Designing a nanobody against a Roseibium DUF1636 protein

A phenylalanine on one of the target's helices, next in sequence to an arginine, was the landmark of this site. The target was a DUF1636 family protein from Roseibium, possibly a single domain of it, and the binder was a nanobody of 126 residues. Every structure and outcome here was a computational prediction, and none came from an assay. Residues are numbered sequentially along each chain, without an antibody numbering scheme.

Target sequence: MPVYLHLCSTCDAGRSQEDLMLMQRTFAQARLPRPVTVLTQPCMNVCSEPVTLSLQGQGLATCIFSGVQVEKDIDDLVATVRCWVEAPAGWIDNALACGRLRFCLKARVPALPEAR

Starting nanobody: QVQLQESGGGLVQAGGSLRLSCAASGNISSFDAVGWYRQAPGKERELVASIFSDGGTRYADSVKGRFTISRDNAKNTVYLQMNSLKPEDTAVYYCAAIDLAKSNGFVVDDSDYNYWGQGTQVTVSS

Predicted starting complex, target first:
């Protein structure tokens, strides 16, 4: 099942296409346990410190990051997504591998409980 | 035990400059992040600027282009250069740090910082 990275298109409109293309290229070549789809999304109301992005996937916690410098942080972003998909229910407890993204998390919502 | 001591606060006219210093009793290069927070009367404490172990920096929107955070590892000190000061910059300014040995989770807000200074008052008159 794929997971989704949403890049805010309104927070840094002059840079958003360059950032999107870099993320799409990088994640297409990353060897992650799940396919990653990178999309743009209109304002997520956490744009006080651009760039804002969110991580969303079935069975995984939803995370919102801001203050990400996509080009400079691209390796930390890949490491963060790896930690996220590998963590139980997408809840990263040990974020040391996330590098600078350790300081960029703005909100985190637990994964929905699985219906039985 | 690490102690942080701020200095450099005071009264300054609008448009003026101040340089705050945060001296650490421990090795400042061992901190994952060092930051400046401020709190005005009746308001919540807010992040002003941070400097990370890799040299990266982060600023609140309200101070971008006016304030600069820097680190001198040899002097074990972090600085906040504040230019073009405005009356709304009036607050108590706190130095805070995160020790890598004490935390490995995300740093979301000021409650995640392990060490805090006593604060230094900055007052900007119009």
């Amino acid at each position: 099942m794929p997971v989704y990275l949403h890049l805010c298109s309104t927070c840094d409109a002059g840079r958003s296409q360059e950032d999107l293309m870099l993320m799409q290229r990088t994640f297409a070549q990353a060897r992650l346990p799940r396919p990653v789809t990178v999309l743009t999304q209109p304002c997520m109301n956490v744009c006080s410190e651009p760039v804002t992005l969110s991580l969303q996937g079935q069975g995984l916690a939803t995370c919102i990051f801001s203050g990400v410098q996509v080009e400079k942080d691209i390796d930390d972003l890949v490491a963060t997504v790896r930690c996220w998909v590998e963590a139980p229910a997408g809840w990263i407890d040990n974020a040391l591998a996330c590098g600078r993204l350790r300081f960029c998390l703005k909100a985190r919502v637990p994964a929905l409980p699985e219906a039985r | 035990q690490v102690q942080l001591q701020e200095s450099g606060g005071g009264l300054v006219q609008a448009g003026g400059s101040l340089r705050l210093s945060c001296a650490a009793s421990g090795n400042i290069s061992s901190f994952d992040a060092v930051g400046w927070y401020r709190q005005a009367p009746g308001k919540e404490r807010e992040l002003v600027a941070s400097i990370f172990s890799d040299g990266g920096t982060r600023y609140a929107d309200s101070v971008k282009g006016r304030f600069t955070i820097s680190r001198d590892n040899a002097k074990n000190t972090v600085y906040l250069q504040m230019n073009s000061l405005k009356p709304e910059d009036t607050a108590v300014y706190y130095c805070a740090a995160i020790d890598l040995a004490k935390s490995n989770g995300f740093v979301v807000d000021d409650s995640d910082y392990n060490y805090w200074g006593q604060g230094t008052q900055v007052t900007v008159s119009s």

At the outset, the landmark, target Phe103, was surrounded by binder Asp32 and Ala33 from CDR1, Phe52 from CDR2 and Val107 from CDR3. The CDR3 backbone hydrogen-bonded to target Ala95 and Arg102, while binder Phe106 lay among target Phe65, Ile92, Ala95, Cys98, Leu101, Arg102 and Leu105. Each design was made from the best so far, the current lead, and compared with it.

The first design carried p.Phe52Tyr, and its predicted affinity was about that of the current lead. Both rings rested against target Phe103. Tyrosine adds only a hydroxyl, which found no steady partner, so the contact was much the same. The starting sequence remained the lead.

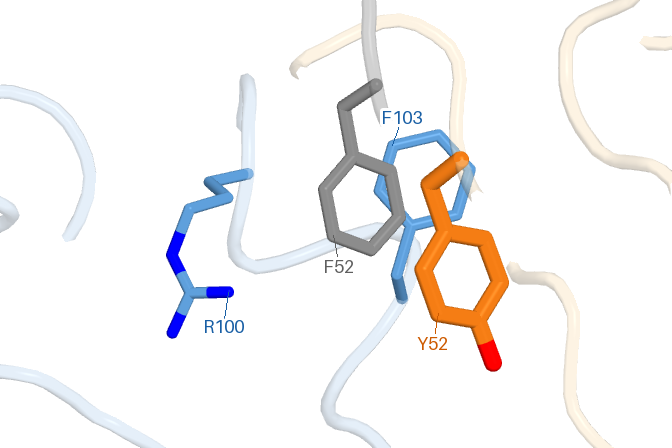
The p.Phe52Tyr substitution beside target Arg100 and Phe103, with the old side chain gray, the new one orange and target residues blue. Only one of the repeated predictions is pictured each time, with dashes for its possible hydrogen bonds; the discussion ignores those that don't recur across predictions.

Introduced together, p.Gly56Asp and p.Ile98Val produced a gain in predicted binding. In CDR2, glycine had made no lasting contact, whereas Asp56 hydrogen-bonded to target Gln69 and formed a salt bridge with target Arg100. In CDR3, Ile98 had only grazed target Phe103, and the smaller valine settled against it. Either the charge pairing or the closer fit could have helped. Both substitutions were carried forward.

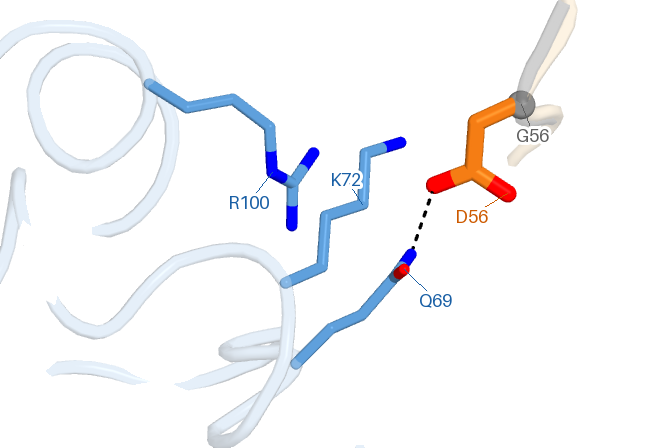
The p.Gly56Asp substitution with target Gln69, Lys72 and Arg100, the old binder overlaid on the new pose.

When the binder carried p.Asn104Asp and p.Phe106Trp in CDR3, its predicted affinity fell. Asp104 kept the backbone hydrogen bond to target Ala95, but exchanged contacts with target Asn94 and Leu96 for one with Asp93, another acid. Trp106 hydrogen-bonded to the backbone of target Ile92 but no longer touched Cys98. Binder Asp32 and Asp54 gained contacts, while Lys64, Val98 and Ser103 lost theirs. Charge repulsion or the bulkier ring may have unsettled the loop, and neither change was kept.

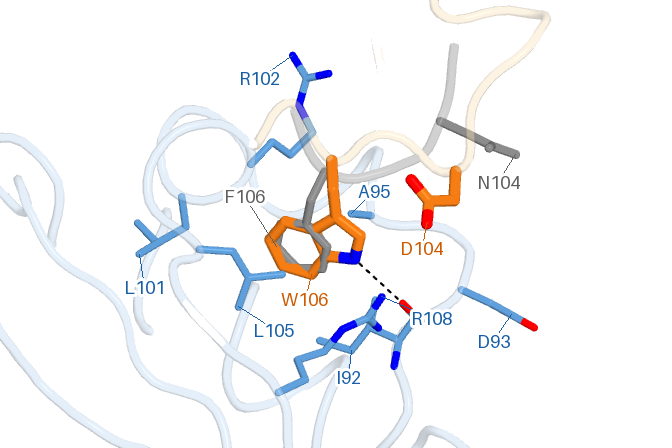
The p.Phe106Trp and p.Asn104Asp substitutions with target Ile92, Asp93, Ala95 and Arg102.

Introducing p.Ala33Val in CDR1 lowered predicted binding. Alanine and valine both touched target Phe103, so the contacts did not explain the loss. A branched side chain may simply have been too large in a spot shared with several binder residues. Alanine stayed.

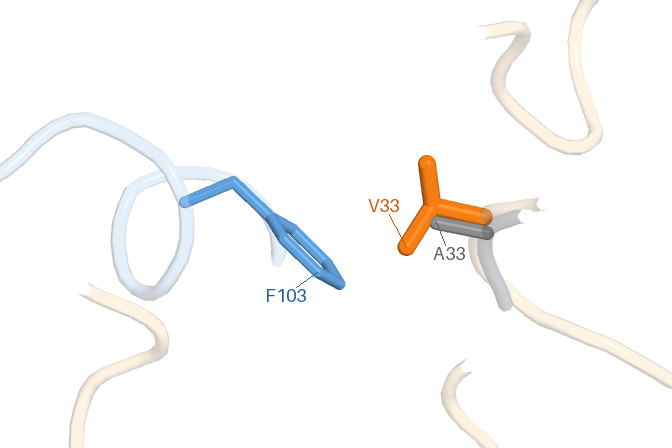
The p.Ala33Val substitution beside target Phe103.

Against the current lead, p.Gly105Lys likely won on predicted binding. This CDR3 glycine had offered only a backbone hydrogen bond to target Arg102. Lysine preserved it and reached target Asp93, adding a salt bridge and a hydrogen bond to that residue's backbone. A long, positive side chain apparently suited this acidic spot on a target loop, and the design became the lead.

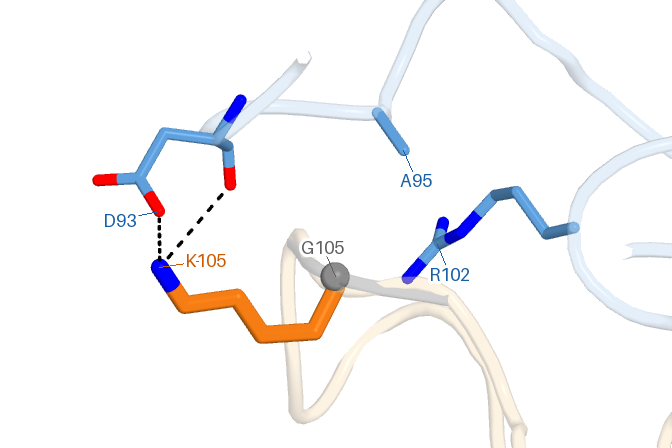
The p.Gly105Lys substitution with target Asp93, Ala95 and Arg102.

With p.Phe52Tyr, p.Tyr59Phe and p.Ser103Gly combined, predicted affinity was greatly diminished. Binder Tyr52 still met target Phe103, and Gly103 retained serine's backbone hydrogen bond to target Arg102. In CDR2, Phe59 lost only tyrosine's faint contact with target Glu49. Such small differences did not account for the drop. Since Tyr52 had been neutral alone, suspicion fell on the other two, perhaps on glycine loosening CDR3. The lead was unchanged.

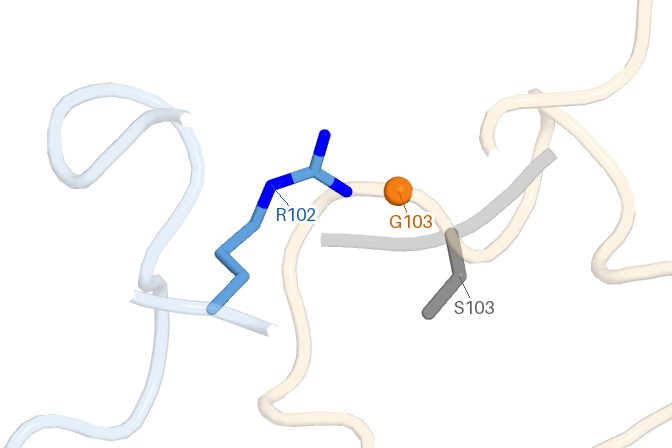
The p.Ser103Gly substitution beside target Arg102.

Placed in the current lead, p.Phe52Asp produced a large loss in predicted binding. The contact with target Phe103 disappeared, and the aspartate merely brushed target Arg100. Binder Asp56 also lost its hydrogen bond to target Gln69. A short, charged group was probably a poor replacement for a ring covering a nonpolar surface, and it was discarded.

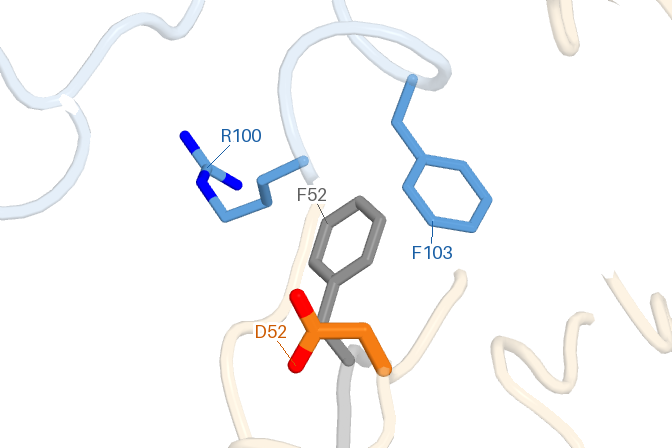
The p.Phe52Asp substitution with target Arg100 and Phe103.

Given p.Asp32Thr, p.Ala33Glu and p.Ser103Thr, the binder's predicted affinity fell sharply. Both CDR1 positions still touched target Phe103, and binder Thr103 kept the backbone bond to target Arg102. Farther away, hydrogen bonds from binder Asp56 to target Gln69 and from framework Lys64 to the backbone of target Ser48 vanished. Glutamate might have crowded position 33, as valine may have done, but the three effects could not be separated. None was retained.

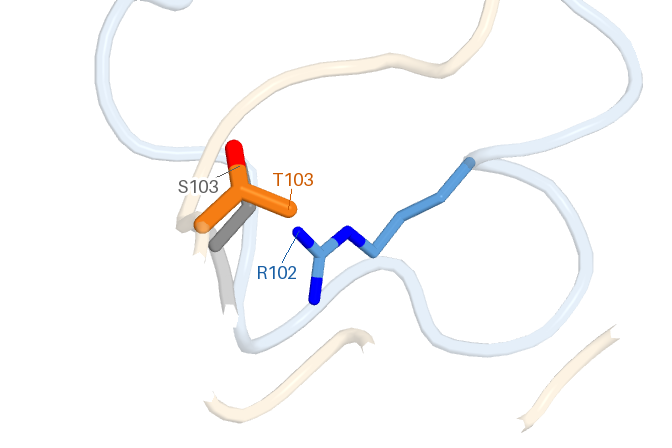
The p.Ser103Thr substitution beside target Arg102.

Introducing p.Phe31Leu, p.Phe52Tyr and p.Lys102Leu raised predicted binding. Binder positions 31 in CDR1 and 102 in CDR3 had no stable target contact before or after, and position 52 stayed against target Phe103. Elsewhere, the backbone of binder Leu100 gained a hydrogen bond to target Arg102, while binder Val108 left target Leu105. The benefit may have been indirect, through loop shape or the removal of a positive charge facing an arginine-bearing site. No single substitution could be credited, and all three entered the lead.

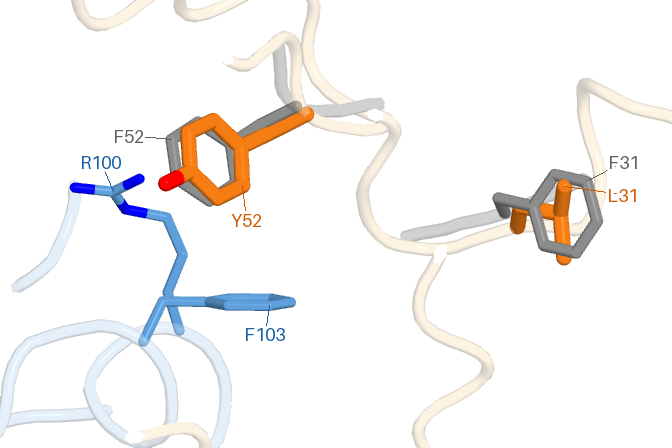
The p.Phe52Tyr and p.Phe31Leu substitutions with target Arg100 and Phe103.

Against this new lead, p.Val107Tyr likely lost by a wide margin on predicted binding. The CDR3 valine had touched target Phe103 while forming a backbone-to-backbone hydrogen bond with target Arg102. With tyrosine, the binder could not be placed reliably on the target, so new contacts could not be read. The large ring plausibly did not fit where the two backbones met. Valine stayed.

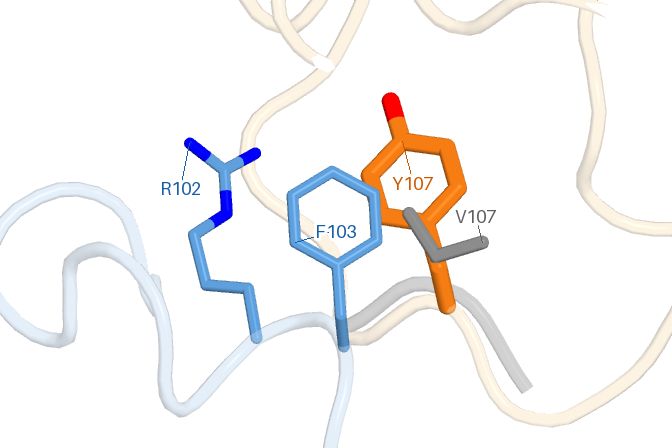
The p.Val107Tyr substitution with target Arg102 and Phe103.

For p.Tyr52Met with p.Leu100Asp, predicted affinity was far below that of the current lead. Met52 still reached target Phe103 and also touched target Arg100. Binder Leu100 had lain against target Arg102 and Phe103 and hydrogen-bonded to the former, but Asp100 touched only target Leu96. Binder Asp54 lost its salt bridge to target Lys72, while Asp32, Asp56 and Arg58 formed new ones. These ion pairs seemingly could not replace the nonpolar cover around the landmark, and the design was set aside.

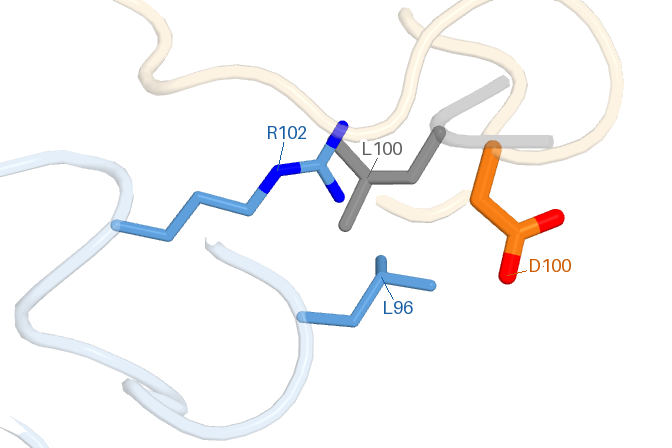
The p.Leu100Asp substitution with target Leu96 and Arg102, the old binder overlaid on the new pose.

Added together to CDR3, p.Leu100Glu, p.Ser103Glu and p.Lys105Ile produced a steep loss in predicted binding. Glu100 kept none of leucine's contacts. Glu103 retained the backbone bond to target Arg102 and touched target Leu96. Ile105 also held its backbone bond, but lacked lysine's hydrogen bond to target Asp93. Binder Ala33 came away from target Phe103, and Asp54 from target Lys72. New salt bridges from binder Asp32 and Arg58 again appeared insufficient, and the lead stood.

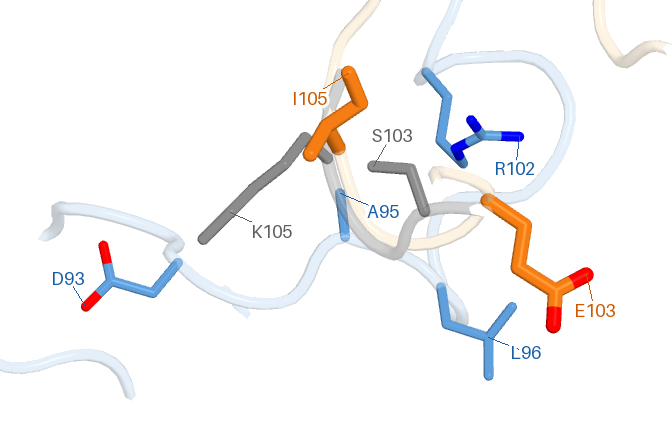
The p.Lys105Ile and p.Ser103Glu substitutions with target Asp93, Ala95, Leu96 and Arg102.

When the binder bore p.Asn104Ile and p.Phe106Leu, its predicted affinity dropped greatly. Asn104 had lain along target Asn94, Ala95 and Leu96, and Phe106 had occupied the largely nonpolar pocket beside them. The variant gave no trustworthy model of the complex. Leucine may have underfilled the pocket, or isoleucine may have distorted the loop. Both were dropped.

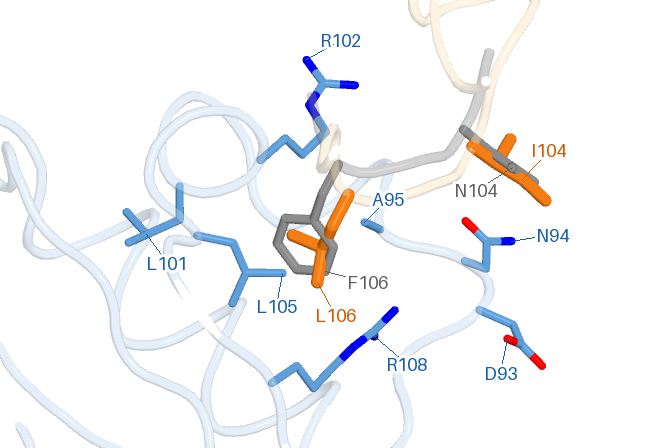
The p.Phe106Leu and p.Asn104Ile substitutions with target Asn94, Ala95, Leu101 and Leu105.

Introducing p.Ser103Asp alone lowered predicted binding greatly. The backbone hydrogen bond to target Arg102 survived, but no salt bridge joined it. Binder Val108 regained target Leu105, while Asp54, Asp56 and Val98 lost contacts with target Lys72, Gln69 and Phe103, respectively. The local contacts offered no explanation, although the scattered losses suggested that serine helped position the loop. Serine was kept.

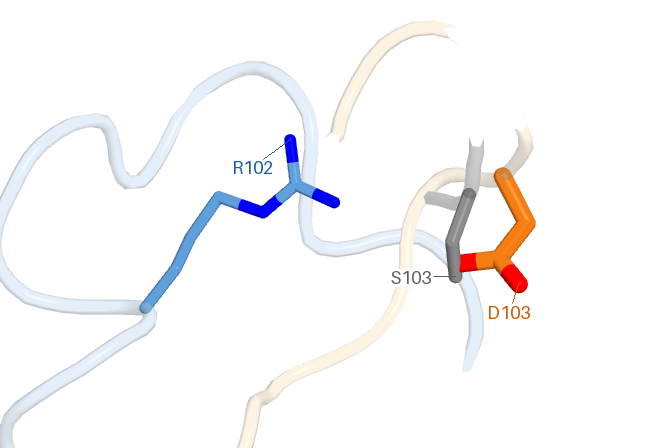
The p.Ser103Asp substitution beside target Arg102.

Against the current lead, p.Arg58Leu likely lost on predicted binding. This CDR2 arginine sat near target Arg100, an apparently unfavorable pairing of like charges. Leucine removed that pairing and touched target Glu49, yet binder Asp56 lost its salt bridge to target Arg100, and Leu100 its hydrogen bond to target Arg102. The arginine may have been organizing its neighbors, and it stayed.

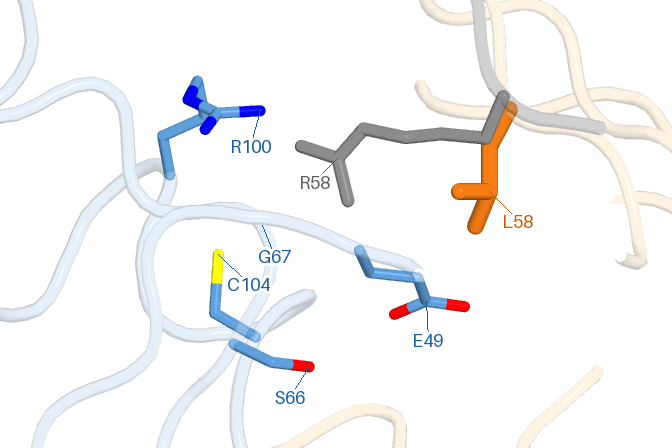
The p.Arg58Leu substitution with target Glu49 and Arg100.

With p.Phe106Gln alone, predicted affinity was greatly diminished. The ring had nestled among target Phe65, Ile92, Leu101, Leu105 and their neighbors, whereas the glutamine variant had no dependable bound arrangement. Burying a polar amide among such side chains is costly, which supported reading binder Phe106 as a hydrophobic anchor. The lead kept it.

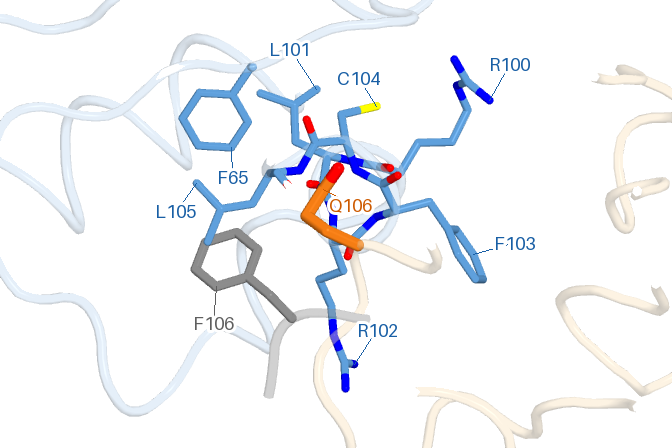
The p.Phe106Gln substitution with target Phe65, Leu101, Arg102 and Leu105, the variant overlaid on the earlier design's pose.

Brought in together, p.Arg58Ser, p.Ser103Trp and p.Phe106Glu produced a large loss in predicted binding. The binder adopted a different pose. Its Trp103 gave up serine's backbone bond to target Arg102, took over most of the pocket vacated by Phe106 and hydrogen-bonded to the backbone of target Ile92. Glu106 moved against target Phe103, and Ser58 made no lasting contact. The pocket seemed to attract an aromatic ring even from another position, but this arrangement did not displace the lead.

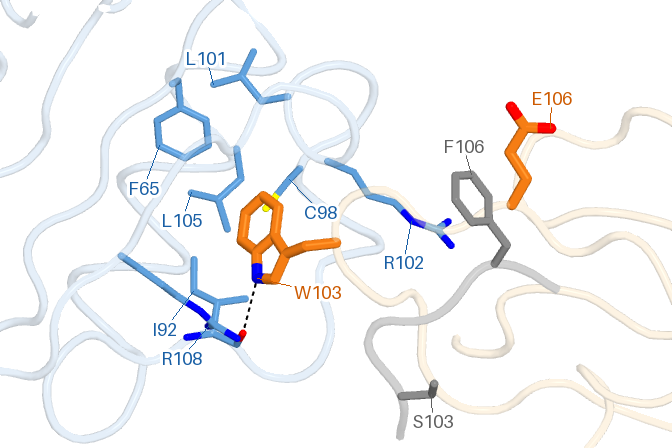
The p.Ser103Trp and p.Phe106Glu substitutions with target Phe65, Ile92, Cys98 and Leu105, the old binder overlaid on the new pose.

When the binder carried p.Tyr52Phe and p.Ser103Gly, its predicted affinity fell markedly. The ring still met target Phe103, the backbone still bonded to target Arg102, and binder Val108 gained a contact with target Leu105, so contacts did not explain the result. Because phenylalanine and tyrosine had earlier been interchangeable, glycine was the likelier cause, though it was never tested alone. Neither was kept.

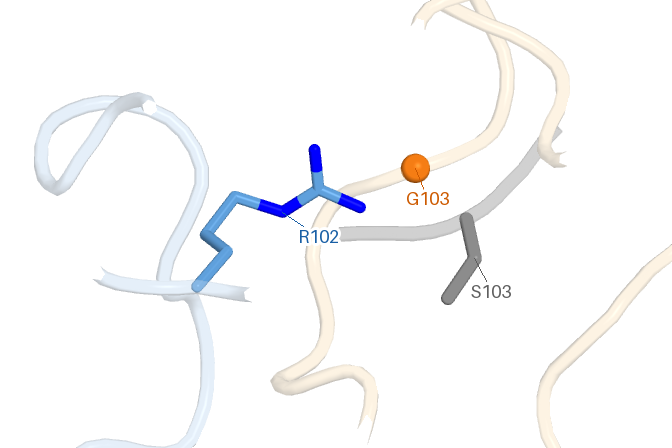
The p.Ser103Gly substitution beside target Arg102.

The best design overall was therefore the ninth, carrying p.Phe31Leu, p.Phe52Tyr, p.Gly56Asp, p.Ile98Val, p.Lys102Leu and p.Gly105Lys. Its predicted binding was far better than that of the start, and its interface was modelled with confidence.

Final nanobody: QVQLQESGGGLVQAGGSLRLSCAASGNISSLDAVGWYRQAPGKERELVASIYSDGDTRYADSVKGRFTISRDNAKNTVYLQMNSLKPEDTAVYYCAAVDLALSNKFVVDDSDYNYWGQGTQVTVSS

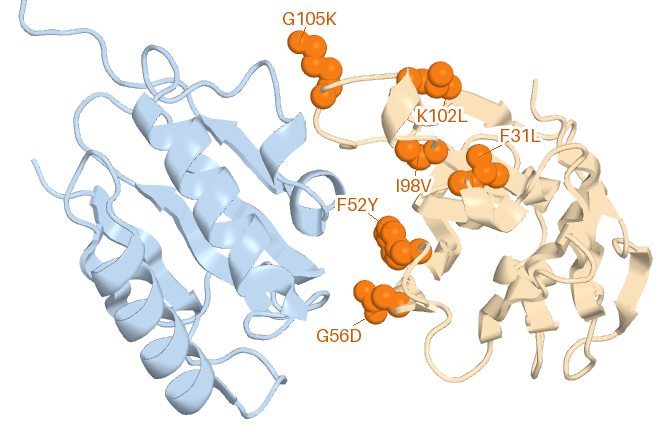
The whole final complex, with the target pale blue, the binder pale orange and side chains that differ from the start as orange spheres.

Taken together, the predictions favored a binder that filled the target's nonpolar pocket with Phe106 and enclosed target Phe103. That enclosure drew on an aromatic ring at binder position 52, a small Ala33, Asp32, and aliphatic Val98, Leu100 and Val107. They also favored a CDR3 backbone bonded to target Ala95 and Arg102, with Ser103 and Asn104 left in place. Around the edge, they favored binder Asp54 and Asp56 facing target Lys72 and Arg100, Arg58 retained, and Lys105 reaching target Asp93, although only its hydrogen bond there persisted in the final model.

The predictions disfavored a polar residue at binder position 106, an acid at 52, and extra bulk at 33 or 107. Every design that replaced binder Ser103 or put an acid at position 100 also fared far worse, though mostly alongside other substitutions. Extra salt bridges were not predicted to rescue designs that disturbed the nonpolar core.